The target is an HPt domain-containing protein from Fibrobacter intestinalis.

Target sequence: MLSLLERFLNKFAADRSIYEQLVKSLAEKDAKGALAASHSLKGMTANLSMLKLSELFARQVAFFRTDRFEEASAMMPEIDDEFHRMIVLIEE

Starting minibinder sequence: MSEEGLSPEERLAYRFFRKVYKIAEANGGFKETSVNLVAILFEMARYEMGREKFRRFAEGMIRFFREYVEDEEERREIGEELEEIAEEILRR

Structure prediction before any mutation:
């Protein structure tokens, strides 16, 4: 049986899986897949009170929805820095 | 921190307190993030633990926020909100 700590950390595990989907979709120029992943990450990070990440994903979603793929993709350095900063805090 | 004198539930609460504290500090909105994450954790813990173990876990968590949060208004407000959440869960 998973411990309570592992179950709590598993709520963040879906964020990692969807984040990998976002990165893959961007690399493949799959705007539809990237939008879906970004939108999911916006909701999931908001639900877990990761407010800075959620705001970044909300902006990225807006770019995708207005066909501004390159601008959405250009956000990734900032998003990646914040995402991995939060992952280190959670997993340490 | 010495683990001497801490129950298993209190030790678990301390581990979670440390993670929540770090996330809340990094996220901004320290009180809102702390209360939201601990509320999620209390719901999970109540389904995993018996009533008495949950009570000790929750009391430990609340104690650590009251002991380690420097800002007087924040520790009072967090403590009061978490007590209300724990009592609501225990009434069910």
């Amino acid at each position: 049986m998973l411990s309570l700590l592992e179950r709590f950390l598993n709520k963040f595990a879906a964020d990692r899986s969807i984040y990998e989907q976002l990165v893959k979709s961007l690399a493949e120029k799959d705007a539809k897949g990237a939008l879906a992943a970004s939108h999911s990450l916006k909701g999931m990070t908001a639900n877990l009170s990761m407010l800075k990440l959620s705001e970044l994903f909300a902006r990225q979603v807006a770019f995708f929805r207005t066909d501004r793929f390159e601008e959405a993709s250009a956000m990734m350095p900032e998003i990646d820095d914040e995402f991995h900063r939060m992952i280190v805090l959670i997993e340490e | 921190m010495s683990e001497e004198g801490l129950s298993p539930e209190e030790r678990l609460a301390y581990r979670f307190f440390r993670k929540v504290y770090k996330i809340a500090e990094a996220n901004g909105g320290f009180k809102e993030t702390s209360v939201n994450l601990v509320a999620i954790l209390f719901e999970m813990a109540r389904y995993e633990m018996g009533r008495e173990k949950f009570r000790r876990f929750a009391e430990g968590m609340i104690r650590f926020f009251r002991e380690y949060v420097e800002d007087e208004e924040e520790r009072r407000e967090i403590g009061e909100e978490l007590e209300e959440i724990a009592e609501e869960i225990l009434r069910r």

All structures and binding outcomes here are computed predictions, and none has been measured in an experiment.

What does E48Y, in the binder's second helix, do to the starting design? The modelled interaction gets weaker. E48 lies against the target's L4 and R7 and forms a salt bridge with R7, whereas the tyrosine variant cannot be placed reliably on the target. Tyrosine is bulkier and uncharged, so losing the charge pair is a plausible cause. The starting design remains the parent, the best design so far and the one to which the next changes are made.

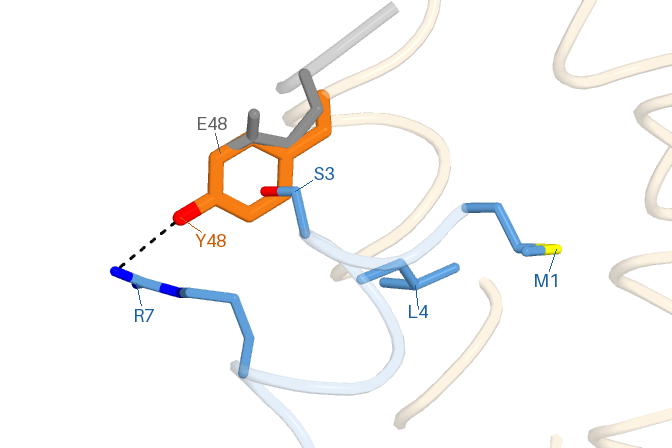
E48Y is shown near target M1, S3, L4 and R7, with the old side chain gray, the new one orange and the target's residues blue. Dashes in these pictures mark polar contacts in a single prediction; the description keeps to bonds found in a majority of the models.

How does the binder fare with F16N in its first helix and A45P in its second? This variant is expected to be a weaker binder and is set aside. In the parent, F16 rests on the target's hydrophobic L4, L5 and F8, and A45 just grazes L4. Afterward, no dependable binding arrangement emerges. Asparagine is a polar partner for an oily surface, and proline tends to break helices, so either could be responsible.

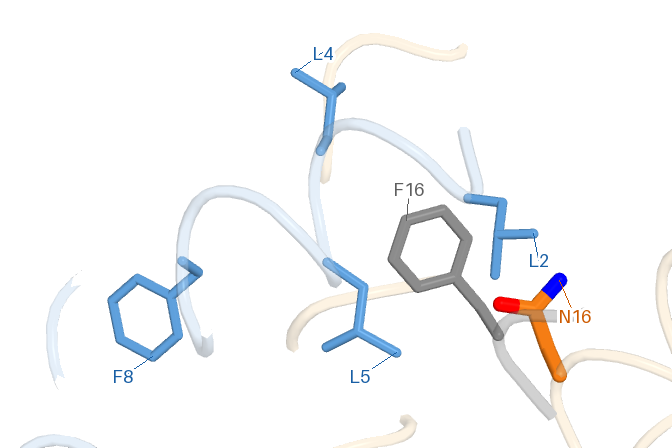
F16N is shown with target L2, L4, L5 and F8.

What about L12V in the first helix with L41D in the second? Predicted binding weakens, and the parent stays. Binder L41 presses against target L4, which L12 only brushes, and the variant's position on the target is uncertain. Burying a charged aspartate against a leucine is usually costly, making L41D the likelier cause, though the two changes are not separated.

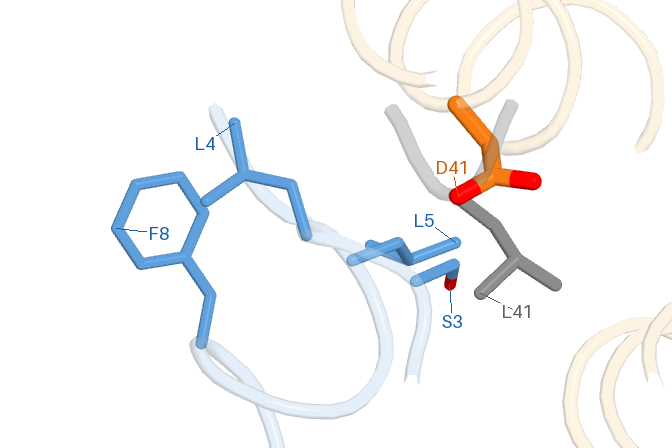
L41D appears beside target S3, L4, L5 and F8.

Does pairing K22E in the first helix with F57I in the third help or hurt? The modelled interaction gets weaker, so neither is kept. Binder K22 has only a glancing contact with target L89, while F57 leans on target L4. The variant has no reliable placement from which to read new contacts. Isoleucine may lack the reach of phenylalanine, or the charge reversal may disturb the first helix.

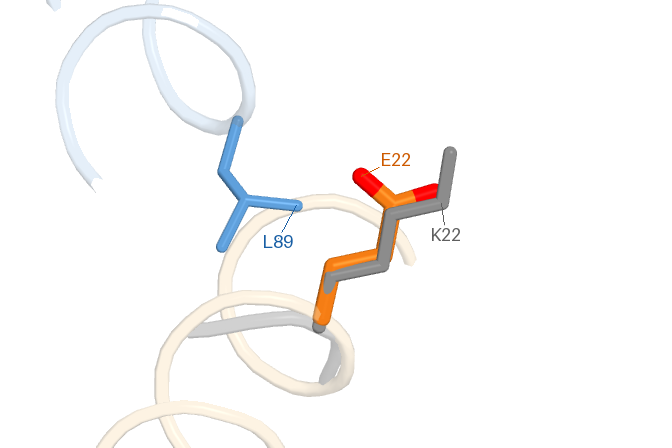
K22E is shown next to target L89.

What happens when E48Y returns alongside A26S in the first helix? A weaker binder is expected, and the parent is retained. The backbone of binder A26 hydrogen-bonds to target R85, and E48 pairs with target R7, but neither contact can be confirmed in the poorly defined new complex. E48Y alone already weakens predicted binding, so the result shows only that A26S does not rescue it.

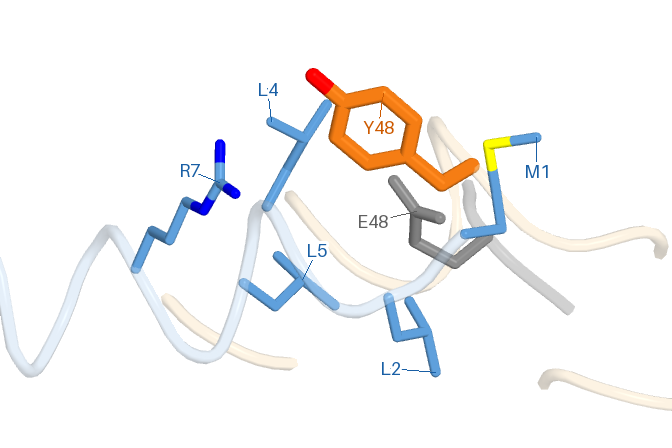
E48Y is drawn with target M1, L2, L4, L5 and R7.

What follows from F30W in a binder loop and T33S in the second helix? The modelled interaction gets much stronger, and this variant becomes the parent. T33 simply rests against target S49, whereas S33 hydrogen-bonds to it and also touches target L51. Serine keeps the hydroxyl of threonine without its methyl group, which may allow a better approach. Neither F30 nor W30 makes a lasting target contact, although tryptophan could influence the loop's shape, so neither change can take sole credit.

Nearby, binder I23 now meets target S49, binder N27 gains a hydrogen bond to it, and binder K31 reaches target L51. In exchange, the binder's N36 loses its bond to S49, and its N27 and I40 leave target M50 and K11, respectively.

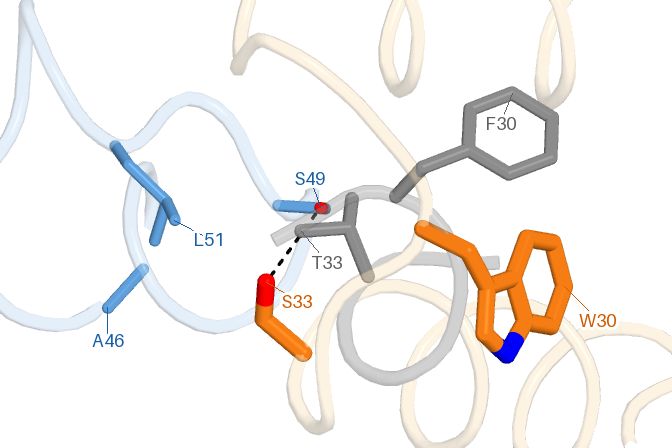
T33S and F30W are shown with target A46, S49 and L51, the old binder laid onto the new pose.

How does this parent respond to M44F in the second helix and F57M in the third? The variant is expected to be a much weaker binder and is dropped. Binder M44 spans target L4, R7 and F8, but F44 reaches only L4. Binder F57 also touches L4, while M57 has no persistent partner. Elsewhere, binder N27 loses a hydrogen bond to target S49 despite gaining contacts with M50 and K52. A rigid ring at 44 may follow the surface less well than flexible methionine, though the loss at 57 could matter too.

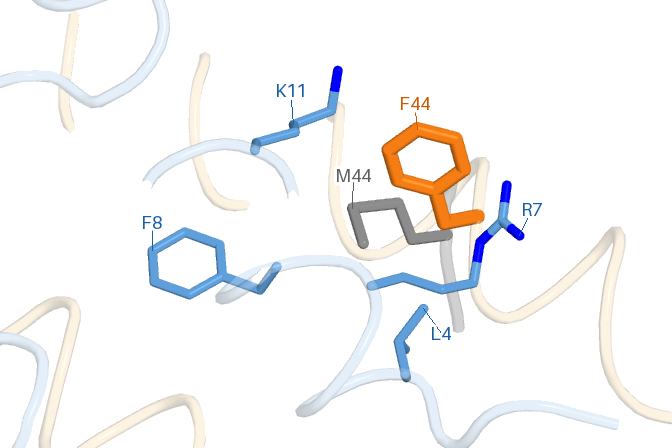
M44F is shown among target L4, R7, F8 and K11.

What if K19H in the first helix is combined with L37Q in the second? The modelled interaction becomes far weaker, and the parent stands. Binder K19 lies along target F8 and hydrogen-bonds to the backbone of I90 and E92, whereas the shorter H19 touches target L9 and I90 without those bonds. Binder Q37 keeps the leucine's contacts with target L48 and S49 and adds a bond to the L48 backbone. The whole binder shifts, gaining a salt bridge from its R15 to target E6 while its F16 leaves target L4 and F8. The new polar contacts apparently fail to repay what is lost.

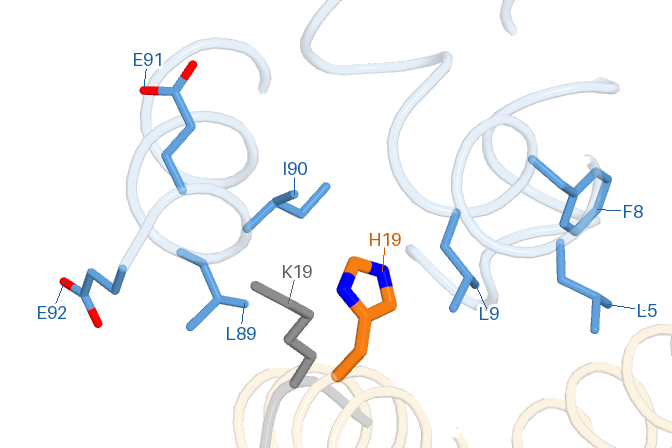
K19H appears with target L5, F8, L9 and L89 through E92.

What comes of placing glutamine in both the second and third helices, with E48Q and F57Q? Expected binding is much weaker, so both are discarded. In the parent, E48 forms a salt bridge with target R7 and F57 covers target L4, while the variant finds no convincing position. Glutamine removes the charge at one site and the hydrophobic ring at the other, and either loss could account for the result.

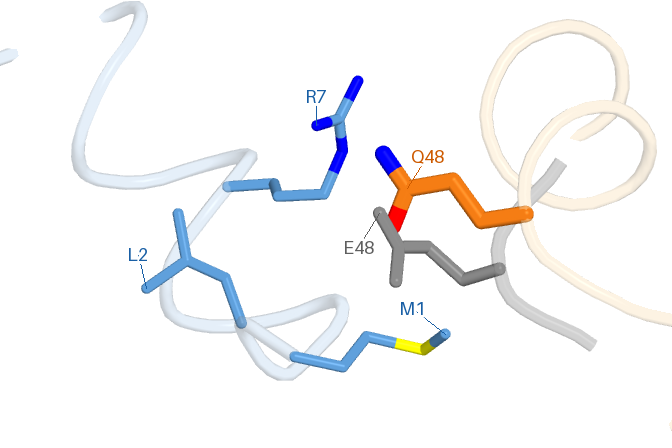
E48Q is shown near target M1, L2 and R7, the variant laid onto the earlier design's pose.

How do L12W in the first helix and E48S in the second work together? They make the modelled interaction far weaker and are not carried forward. Binder L12 touches target L4 in this parent, and E48 pairs with target R7. The new complex is too uncertain to describe. Serine cannot make the salt bridge, and tryptophan may crowd the beginning of the target chain.

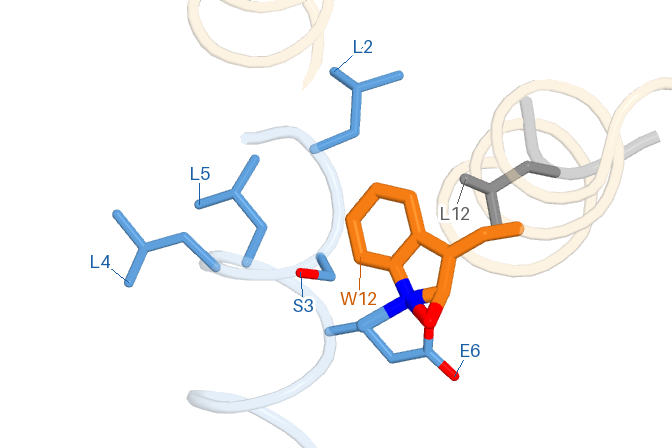
L12W is drawn beside target L2, S3, L4, L5 and E6.

What does F16V do on its own in the first helix? This variant is expected to be a stronger binder, and it becomes the parent. F16 contacts target L4, L5 and F8, while V16 contacts only L5. Around it, binder L12 moves from target L4 to E6, binder R15 forms a salt bridge with E6, and binder K19 meets target L9. K19 gives up its bond to the target's E92 backbone, and binder M44 leaves target R7. A smaller side chain that is still hydrophobic may let the neighboring residues settle into a better fit.

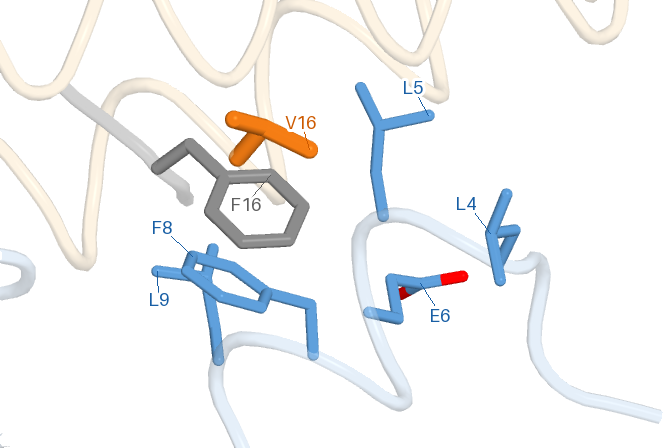
F16V is shown with target L4, L5, E6, F8 and L9.

Farther along the first helix, what is the effect of A26L? The modelled interaction gets much weaker, so alanine stays. Binder A26 only skims target R85, M86 and L89, while leucine sits firmly against them, and binder S33 loses contact with target L51. These contacts do not readily explain so large a drop, though the extra bulk may prop the binder away from its preferred position.

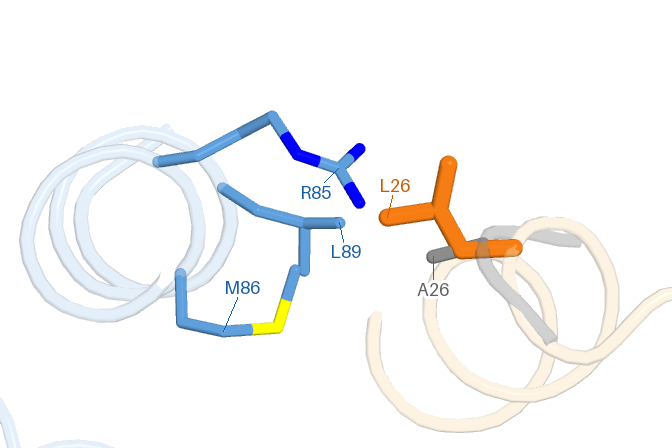
A26L appears beside target R85, M86 and L89.

What happens with I23L in the first helix and A45L in the second? A much weaker binder is predicted, and the parent is unchanged. Binder I23 nestles against target S49, M50 and I90, and A45 now sits against target L5. With both leucines present, no trustworthy arrangement is found. Different branching at 23 or added volume at 45 could each spoil a close fit.

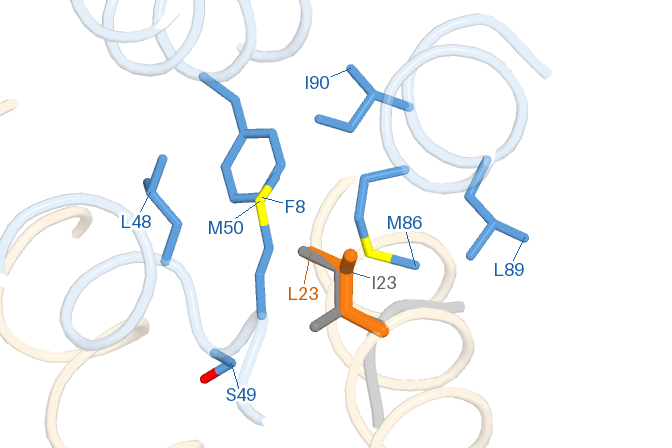
I23L is shown among target F8, L48, S49, M50, M86, L89 and I90.

How does the second helix take L37I together with A45R? The computed interaction is far weaker, and the pair is left behind. Binder L37 lies against target L48 and S49, and A45 against target L5, but the variant cannot be positioned with any certainty. Isoleucine branches closer to the backbone than leucine, and arginine brings length and charge to a hydrophobic contact, so both are possible causes.

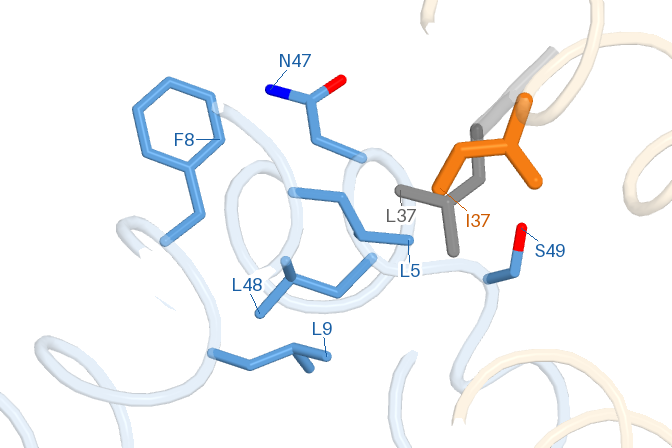
L37I is drawn with target L5, F8, L9, N47, L48 and S49.

And what does A45L do by itself? The variant is expected to bind much more weakly, so A45 is retained. Alanine touches target L5, yet the larger leucine holds no consistent target contact. Binder L12 also leaves target E6, and the binder's K19 and N27 lose hydrogen bonds to target N10 and the L51 backbone, respectively. Such scattered losses suggest that bulk here upsets the seating of the whole binder. This change could explain the earlier result with I23L, leaving the effect of I23L itself unknown.

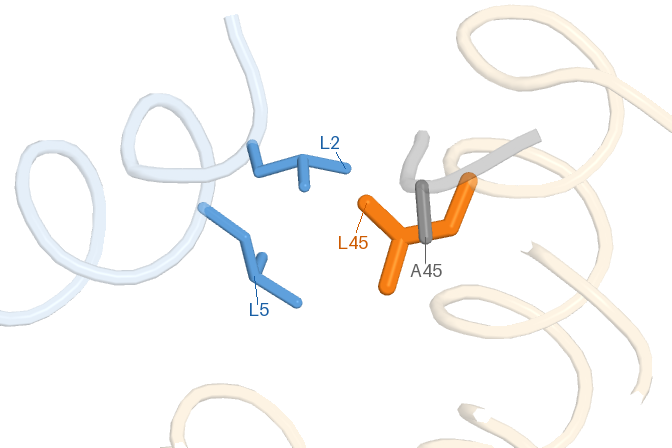
A45L is shown near target L2 and L5.

What results from I40V and E48V, both in the second helix? The modelled interaction is about as strong as before, and the parent is kept. Binder V40 holds on to target F8 but lacks the isoleucine's contact with N47, and V48 only grazes target L4, where E48 rests more fully. The binder's S33 and L37 also lose contact with target L51 and S49, respectively. E48 has no salt bridge to target R7 in this parent, which may be why its charge now seems dispensable.

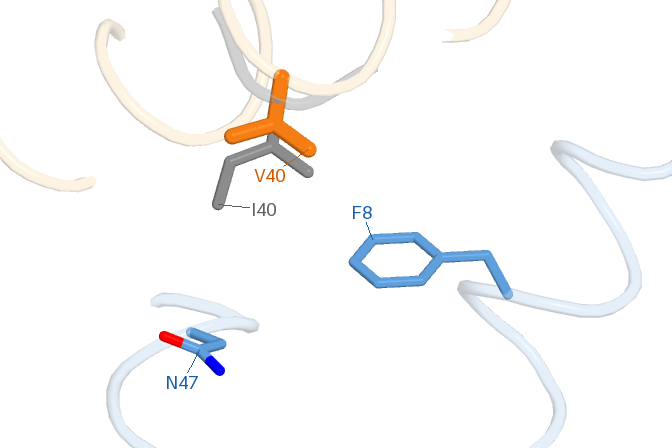
I40V appears with target F8 and N47.

What does I23S do in the first helix? It makes the modelled interaction much weaker and is not adopted. Binder I23 fits against target S49, M50 and I90, while serine instead hydrogen-bonds to the backbone of target L48 and S49. Binder A26 gains contact with target M86, but the binder's L12, K19 and I40 lose their links to target E6, N10 and F8, respectively. The new hydrogen bonds seem a poor substitute for filling this largely hydrophobic site.

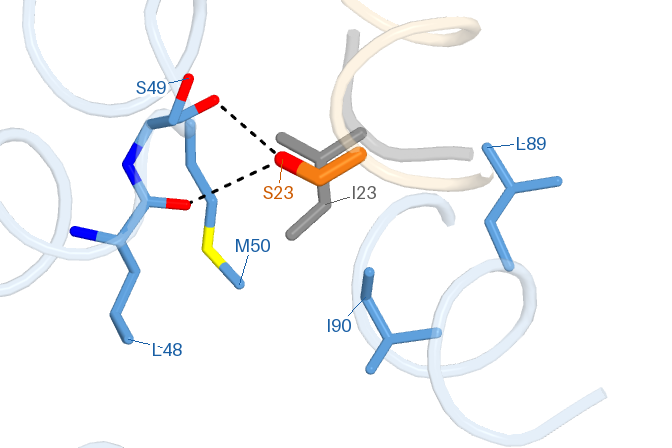
I23S is shown with target L48, S49, M50, L89 and I90.

The best design overall carries F16V, F30W and T33S. It has a confidently predicted interface and is expected to be a much stronger binder than the starting design.

Final sequence: MSEEGLSPEERLAYRVFRKVYKIAEANGGWKESSVNLVAILFEMARYEMGREKFRRFAEGMIRFFREYVEDEEERREIGEELEEIAEEILRR

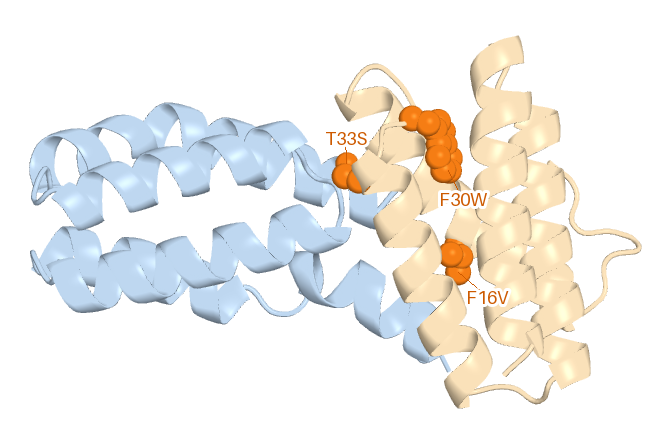
The whole final complex is shown with the target pale blue, the binder pale orange and the side chains that differ from the start as orange spheres.

For this target, the predictions favor a hydrophobic binder face over the target's L4, L5, F8 and L9, supplied by V16, I40, L41, M44, A45 and F57. Size matters within that face: valine is preferred to phenylalanine at 16, and alanine to leucine at 45. A second hydrophobic area sets binder I23 and L37 against the target's stretch from L48 to M50, with I23 also reaching I90, and the neighboring binder position 26 does better kept small.

Around these areas, the predictions favor well-placed polar groups. Binder N27 and S33 hydrogen-bond to target S49, with the benefit of S33 seen only alongside W30. Binder R15 pairs with target E6, and the long binder lysines K19 and K22 reach the backbone at the target's C-terminal end.

The predictions argue most directly against leucine at binder positions 26 or 45 and serine at 23. Less directly, since those changes come in pairs, they discourage polar or charged replacements at 16, 37, 41 and 57. Glutamate at 48 appears worth keeping when it pairs with target R7, and an added contact is worth judging by how it affects the fit of the rest of the binder.